# Fitting a nanobody to the strand edge and helices of a HigA antidote

An exposed strand edge needs a partner for its backbone hydrogen bonds, while nonpolar helix surfaces need side chains of matching shape. This site on an addiction module antidote protein of the HigA family, from Alphaproteobacteria, poses both problems at once, with charged arginines close by. The binder is a nanobody, examined here as a ranked series of variants. No binding was measured; all structures and outcomes come from computational prediction.

Target sequence: MREHVLPGLNLSVSQAARDLVVTRQTLHRILAGNAAITTEMALRLEKFCGVSSQFWLDRQHQYELQRTKSDLASVLSRIPSRQLVDTVVRKMGASDAE

Starting nanobody: QLQLVESGGGLVQAGGSMRLSCAASGSIINEIVGWHRQAPGKQRELVAAIFDRVMIPDDSVKGRFTISRDNTKNTVYLQMNSLKVEDTAVYYCARLLPFGGFWRNYWGQGTQVTVSS

Backbone model:
Amino acid sequence: MREHVLPGLNLSVSQAARDLVVTRQTLHRILAGNAAITTEMALRLEKFCGVSSQFWLDRQHQYELQRTKSDLASVLSRIPSRQLVDTVVRKMGASDAE
Amino acid sequence: QLQLVESGGGLVQAGGSMRLSCAASGSIINEIVGWHRQAPGKQRELVAAIFDRVMIPDDSVKGRFTISRDNTKNTVYLQMNSLKVEDTAVYYCARLLPFGGFWRNYWGQGTQVTVSS
Repeated sequence: MREHVLPGLNLSVSQAARDLVVTRQTLHRILAGNAAITTEMALRLEKFCGVSSQFWLDRQHQYELQRTKSDLASVLSRIPSRQLVDTVVRKMGASDAE
Repeated sequence: QLQLVESGGGLVQAGGSMRLSCAASGSIINEIVGWHRQAPGKQRELVAAIFDRVMIPDDSVKGRFTISRDNTKNTVYLQMNSLKVEDTAVYYCARLLPFGGFWRNYWGQGTQVTVSS
């Protein structure tokens, strides 16, 4: 079976940290899952590897939305749907026909 | 529920080679994925990470291990060469994702690698 392995740039953590102008410890903590994400670091990563800083923020928002939907499932099930039906639409709209 | 399944581990002689695979049940395009390992009695440690086309092996395995990805198969590989007894560990694949303002790893179940002398 043919593989489609992407070509790329191979850098050690120390080399990547120097390129990002951060300490090796800082980069290592991020990759180990032990660090806060910041907009400053997102911009450094954008310059470094070309992925938009917007990508990081969008992924954070998408992940947190899905997690929050799961955490709130009981609460959301108790909230009635008031606007998802056409009953609130004044589609007869006589005042707007003019 | 995206799941990660590691495979390819086993017993290997020192100096040998082995390739681990991390297969995801859905797309991991544009995610940071890492390989980590945990030897008996030790803390889990980073082995290598990959994001997009940037491959970042830890300094302790630089020159011996290479991380790569195949996005058409949603799979990340760890090629391990010149294996040493101290490389013996359970190897875990992980997705590094933002949660609550922090980076968090979401782990697979792990695969055992045993290097005998």

Numbering is sequential along each chain and follows no antibody scheme. At the start, CDR2 pairs its backbone with target Leu9, Leu11 and Val13, CDR3 covers the target from Ile30 to Ile37, and CDR1 touches target Trp56.

## CDR1 and the surface around target Trp56

The first candidate carries Glu31→Tyr, at a CDR1 position with no steady target contact. Computationally, it binds less well than the starting design, which is retained. The variant cannot be placed reliably on the target, so no contacts explain the loss.

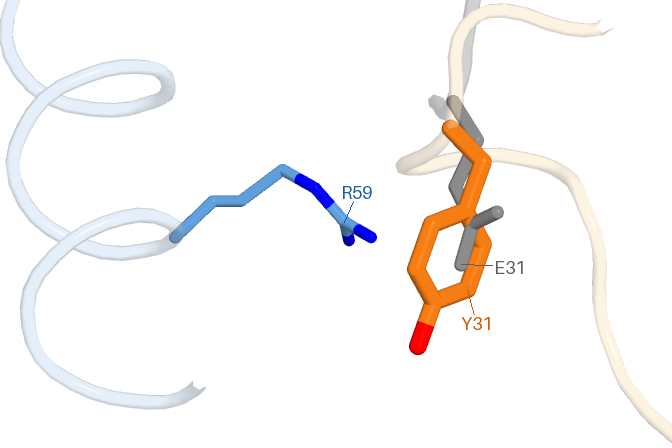
Glu31→Tyr near target Arg59, overlaid on the earlier pose, with the old side chain gray, the new one orange and target residues blue. Each close-up shows one of several predicted models, with close polar atoms joined by dashes; only those that persist from model to model count as bonds in the text.

Ile32→Tyr changes the neighbouring binder residue, which rests against target Trp56. Incorporating it is predicted to reduce affinity, and the edit is set aside. No dependable pose emerges, but a rigid phenol ring may be too large for the space that isoleucine fills.

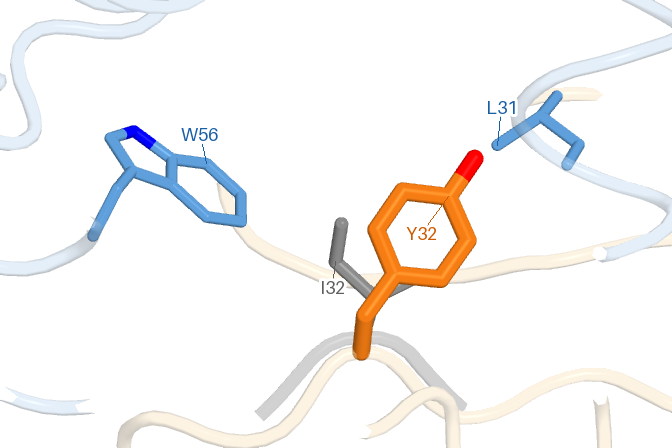
Ile32→Tyr, overlaid on the earlier pose, with target Leu31 and Trp56.

Ile32→Met offers target Trp56 a flexible, unbranched partner in place of the same isoleucine. The computed outcome for engagement of the target is a loss, again without a reliable pose, so isoleucine stays. With both tyrosine and methionine faring worse, the position probably favors a compact, branched shape.

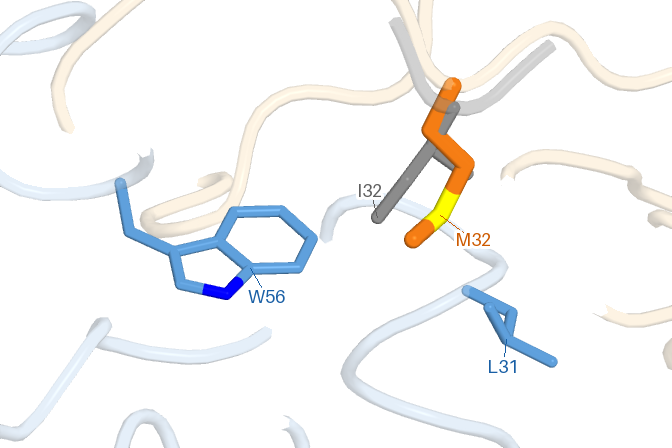
Ile32→Met, overlaid on the earlier pose, with target Leu31 and Trp56.

## The strand edge and other polar groups

Pro57→Tyr alters a CDR2 residue whose backbone is hydrogen-bonded to that of target Val13. Predicted binding improves, and this candidate becomes the best design so far. Tyrosine keeps that bond, adds a backbone bond to target Leu11, and both lies against and hydrogen-bonds to target Asn10. The gain may draw on the new side chain as well as on the backbone NH, which proline lacks and strand pairing uses.

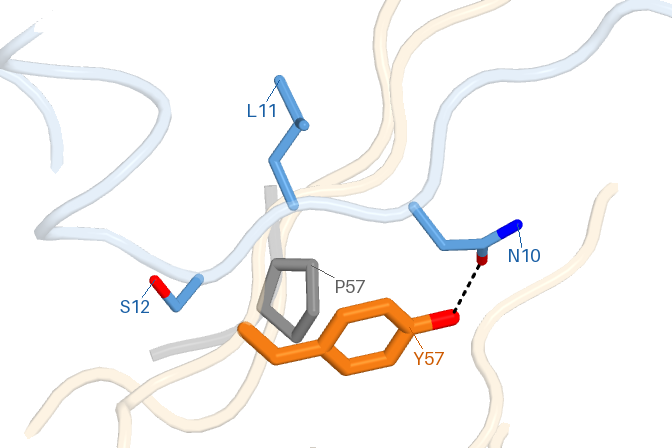
Pro57→Tyr beside target Asn10, Leu11 and Ser12.

Glu31→Asp shortens the CDR1 glutamate, which still has no steady partner. The substitution is neutral with respect to predicted affinity and is not kept. Aspartate forms a salt bridge with target Arg59, but binder Pro98 loses contact with target Ile37 and Arg59, and binder Gly101 loses its backbone bond to that isoleucine. Gains and losses plausibly cancel.

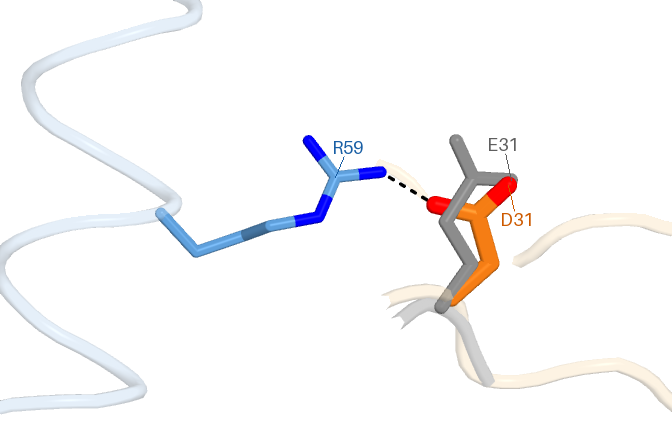
Glu31→Asp near target Arg59, with the earlier binder overlaid on the new pose.

Asn105→Ile replaces a CDR3 amide that hydrogen-bonds to the backbone of target Leu31 and Ala32. In the model, binding compares unfavorably with the best design so far, so asparagine stays. Isoleucine touches target Ala32 but makes neither bond, and other CDR3 contacts with target Ile37 disappear. Carbonyls at the end of a helix are open to hydrogen-bond donors, which probably explains the preference for an amide.

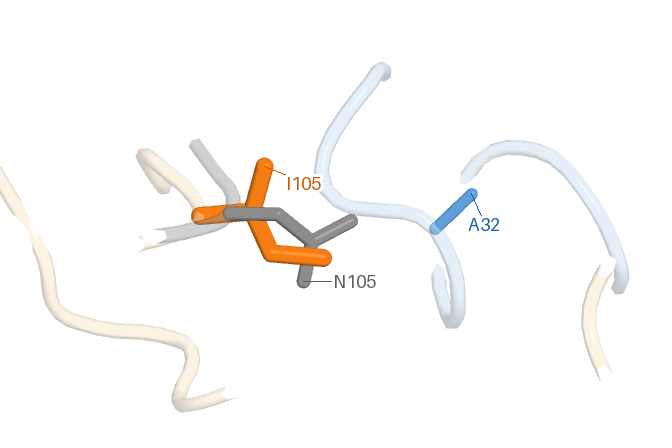
Asn105→Ile near target Ala32, with the earlier binder overlaid on the new pose.

## The patch at target Cys49 and its surroundings

Phe51→Val trims the CDR2 side chain that lies against target Cys49. Incorporating it is expected to boost affinity, and it joins Tyr57 in the best design so far. Valine keeps the cysteine contact, which binder Val54 now shares, while binder Asn30 reaches target Val51 and binder Glu31 reaches target Phe55. The smaller residue seems to let both loops settle closer.

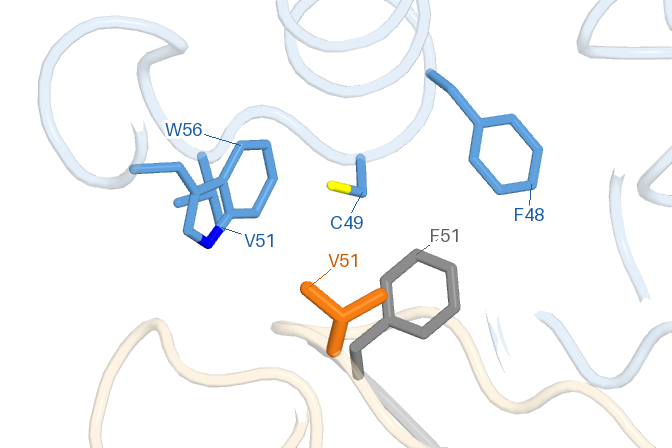
Binder Phe51→Val among target Phe48, Cys49, Val51 and Trp56.

Glu31→Asp returns in this new setting, where the glutamate touches target Phe55 and forms a salt bridge with target Arg59. The predicted outcome is a loss of engagement, and glutamate is retained. Aspartate only grazes the phenylalanine and makes no salt bridge. An edit that was neutral earlier now has a cost, probably because the longer side chain has acquired partners that depend on its reach.

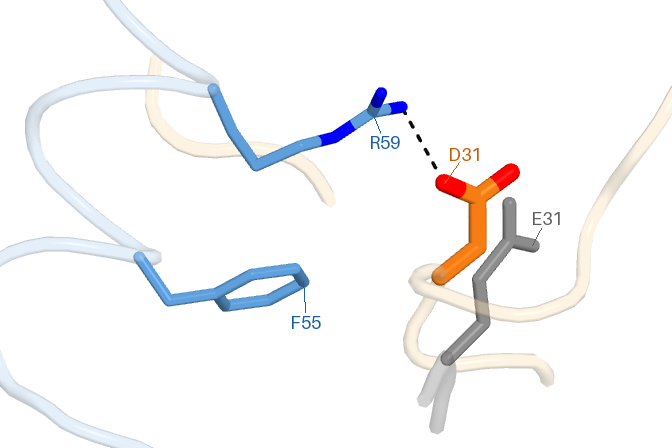
Glu31→Asp with target Phe55 and Arg59.

Tyr57→Asp puts a small acid in place of the ring that engages target Asn10. Modelled binding worsens, and the edit is dropped. The backbone bonds to target Leu11 and Val13 survive, but the packing and hydrogen bond with target Asn10 do not. This suggests that tyrosine contributes more than a backbone able to pair.

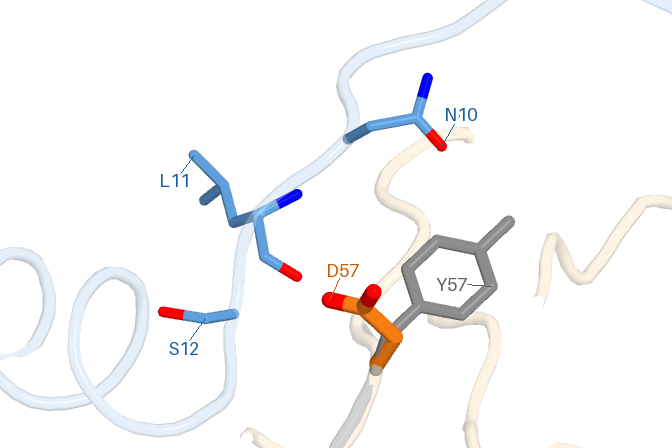
Tyr57→Asp beside target Asn10, Leu11 and Ser12.

Val54→Leu lengthens a CDR2 side chain seated on target Phe48 and Cys49. The substitution reduces predicted affinity, so valine stays. Leucine keeps both partners and adds target Leu9, while binder Asp58 loses its salt bridge with target Arg24. The extra bulk may shift the loop, though the local contacts alone do not explain the result.

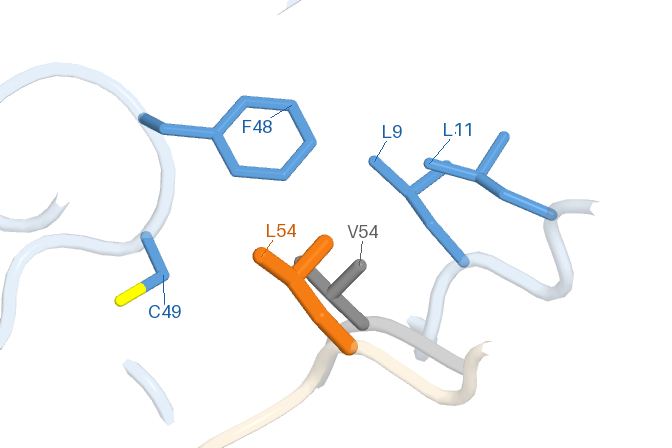
Val54→Leu among target Leu9, Leu11, Phe48 and Cys49.

Across the site in CDR3, Phe99→Val removes a ring that leans on target Tyr63. Computationally, this candidate binds comparably to the best design so far, which remains unchanged. Valine still touches the tyrosine, although the binder's Asp58 salt bridge and its Pro98 contact with target Gln60 are lost. An aromatic ring appears unnecessary here.

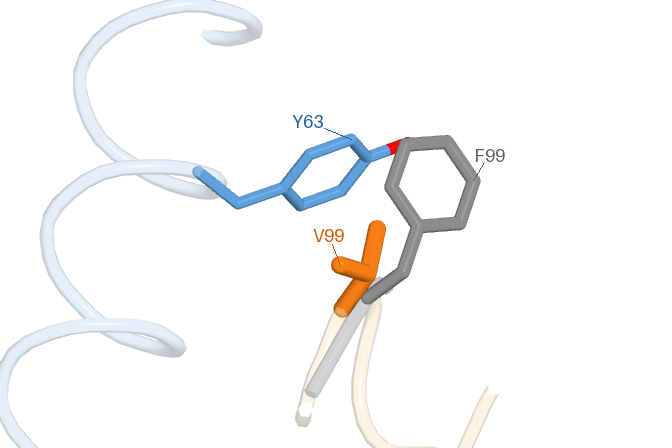
Phe99→Val beside target Tyr63.

Asn30→Tyr enlarges a CDR1 residue in contact with target Val51 and Phe55. Incorporating it is predicted to lower affinity, and it is not carried forward. Tyrosine finds no new partner, while binder Glu31 leaves target Phe55, binder Arg53 loses its hydrogen bond to the backbone of target Leu6, and the binder's Asp58 salt bridge breaks. Accommodating the ring probably disturbs the wider fit.

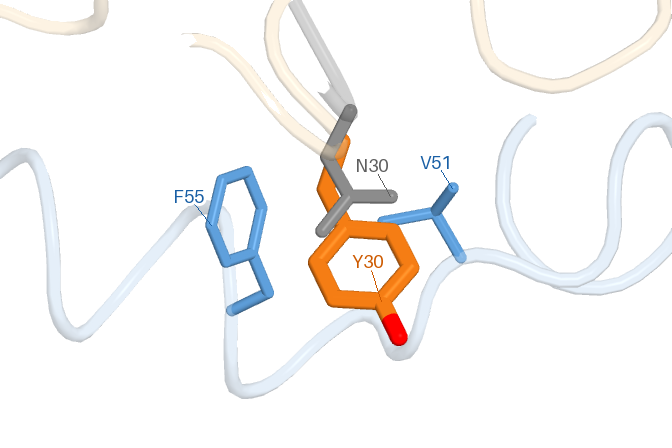
Asn30→Tyr with target Val51 and Phe55.

Tyr57→Val exchanges the binder's partner for target Asn10 for a residue common in strands. The computed result is weaker engagement, and tyrosine stays. Like aspartate, valine preserves the backbone bonds to target Leu11 and Val13 but gives up target Asn10. Since an acid and a hydrocarbon both fall short, the missing tyrosine contacts are a likelier cause than charge.

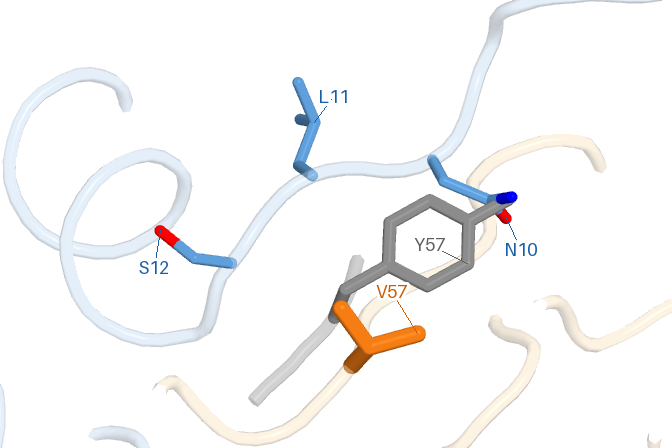
Tyr57→Val beside target Asn10, Leu11 and Ser12.

## CDR3 along the target loop

Leu96→Ile moves the branch point of a CDR3 side chain that touches target Ile30 and Leu31. Predicted binding worsens, so leucine is kept. Isoleucine reaches only target Leu31, and binder Asn105 loses its hydrogen bond to that residue's backbone. The two side chains are isomers, which points to shape as the deciding property.

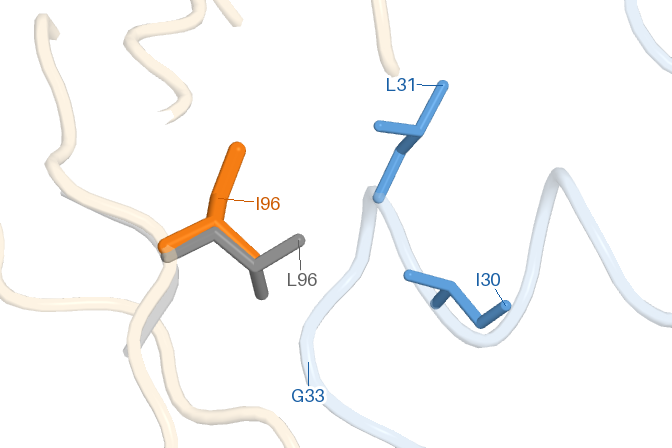
Leu96→Ile with target Ile30, Leu31 and Gly33.

Arg104→Pro changes a CDR3 residue that only brushes target Gly33. The substitution sharply reduces predicted affinity and is discarded. No trustworthy pose is available to show why. Proline restricts the backbone and removes its NH, so it may distort the segment that presents binder Trp103 and Asn105 to the target.

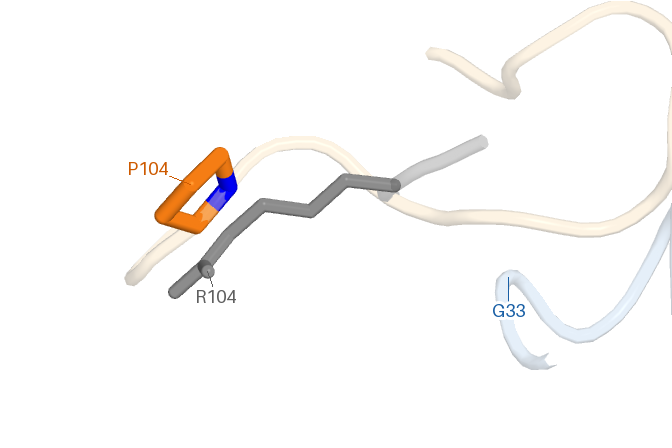
Arg104→Pro, overlaid on the earlier pose, near target Gly33.

Pro98→Val replaces a CDR3 ring nestled among target Ile37, Trp56 and Gln60. Computationally, the candidate binds far less well than the best design so far, and proline stays. The pose is again uncertain. Valine is similar in size and also nonpolar, so proline's importance may lie in the bend it imposes on the loop.

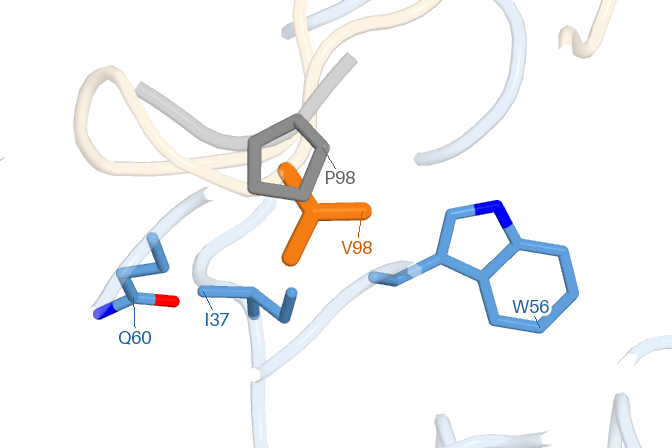
Pro98→Val, overlaid on the earlier pose, with target Ile37, Trp56 and Gln60.

## The CDR2 turn and the base of CDR3

Asp52→Gly removes a CDR2 side chain that makes only glancing contact with target Cys49 and Val51. Incorporating it is predicted to boost affinity greatly, and the candidate becomes the best design so far. Glycine itself touches no more than aspartate did, but its neighbours rearrange. Binder Arg53 trades its hydrogen bonds with target Leu6 and Leu9 for packing and a backbone bond with target Cys49, and binder Val54 gains target Leu9. Glycine may permit a better-fitting turn, or removing a carboxylate may lower the cost of shedding water beside a nonpolar patch.

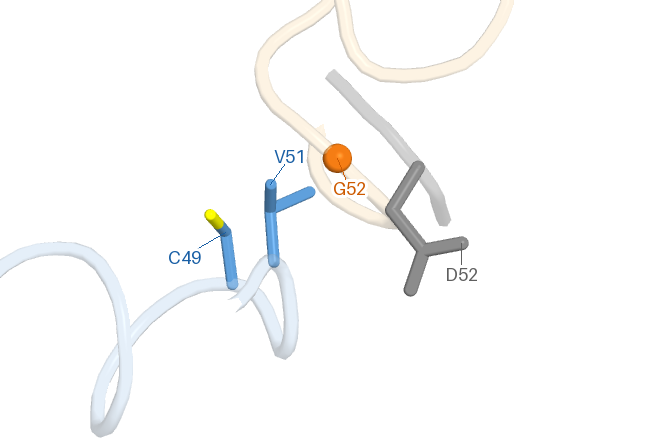
Asp52→Gly near target Cys49 and Val51.

Leu96→Tyr enlarges the CDR3 leucine, which in this design rests on target Ile30. The modelled outcome for engagement is a loss, and the edit is not kept. Tyrosine retains that contact, adds target Gly33 and Ile37, and hydrogen-bonds to the backbone of target Ala35. Elsewhere, however, binder Asp58 parts from target Arg24 and binder Phe99 from target Tyr63. As with isoleucine, a different shape here seems to unsettle other contacts.

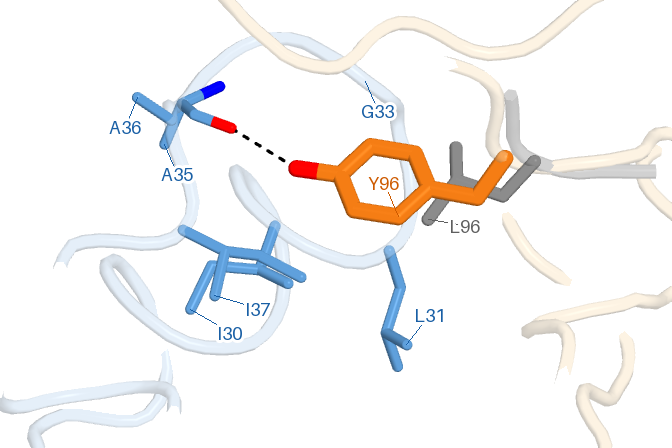
Leu96→Tyr among target Ile30, Leu31, Gly33, Ala35, Ala36 and Ile37.

## The interface as a whole

The best design overall carries Phe51→Val/Asp52→Gly/Pro57→Tyr, all in CDR2. It ranks far above the start, and its interface is predicted with confidence.

Final nanobody: QLQLVESGGGLVQAGGSMRLSCAASGSIINEIVGWHRQAPGKQRELVAAIVGRVMIYDDSVKGRFTISRDNTKNTVYLQMNSLKVEDTAVYYCARLLPFGGFWRNYWGQGTQVTVSS

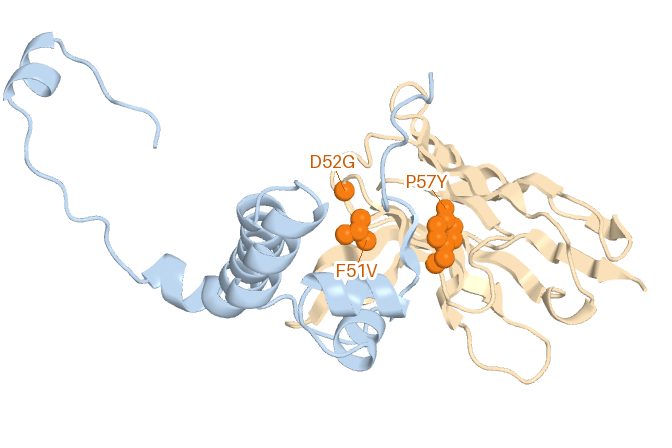
The whole final complex, with the target pale blue, the binder pale orange and the side chains that differ from the start as orange spheres.

The predictions favor a binder whose CDR2 backbone pairs with the target's strand edge through positions 55 and 57, with tyrosine at 57 to engage target Asn10. Near target Phe48 and Cys49 they favor small residues: valine at binder positions 51 and 54, and glycine at 52. Binder Ile56 adds nonpolar packing, while binder Asp58 and Asp59 meet the charge of target Arg24.

In CDR1, the preferred residues are a modestly sized Asn30, a Glu31 long enough to reach target Arg59 in this arrangement, and a branched Ile32 against target Trp56. In CDR3 they are Leu96 against target Ile30, a rigid Pro98, and Asn105 as a hydrogen-bond donor to the helix end. Binder Trp103 spans the target's loop and the helix bearing Trp56, though no edit tests it, and binder position 99 accepts valine as well as phenylalanine.

The predictions disfavor tyrosine at binder positions 30, 31, 32 and 96, extra bulk at 51 and 54, and small replacements for the tyrosine at 57. They weigh most heavily against altering the CDR3 backbone by removing proline at 98 or adding it at 104. Larger side chains can add local contacts and still lower predicted affinity, so each edit is best judged by its effect on the whole interface.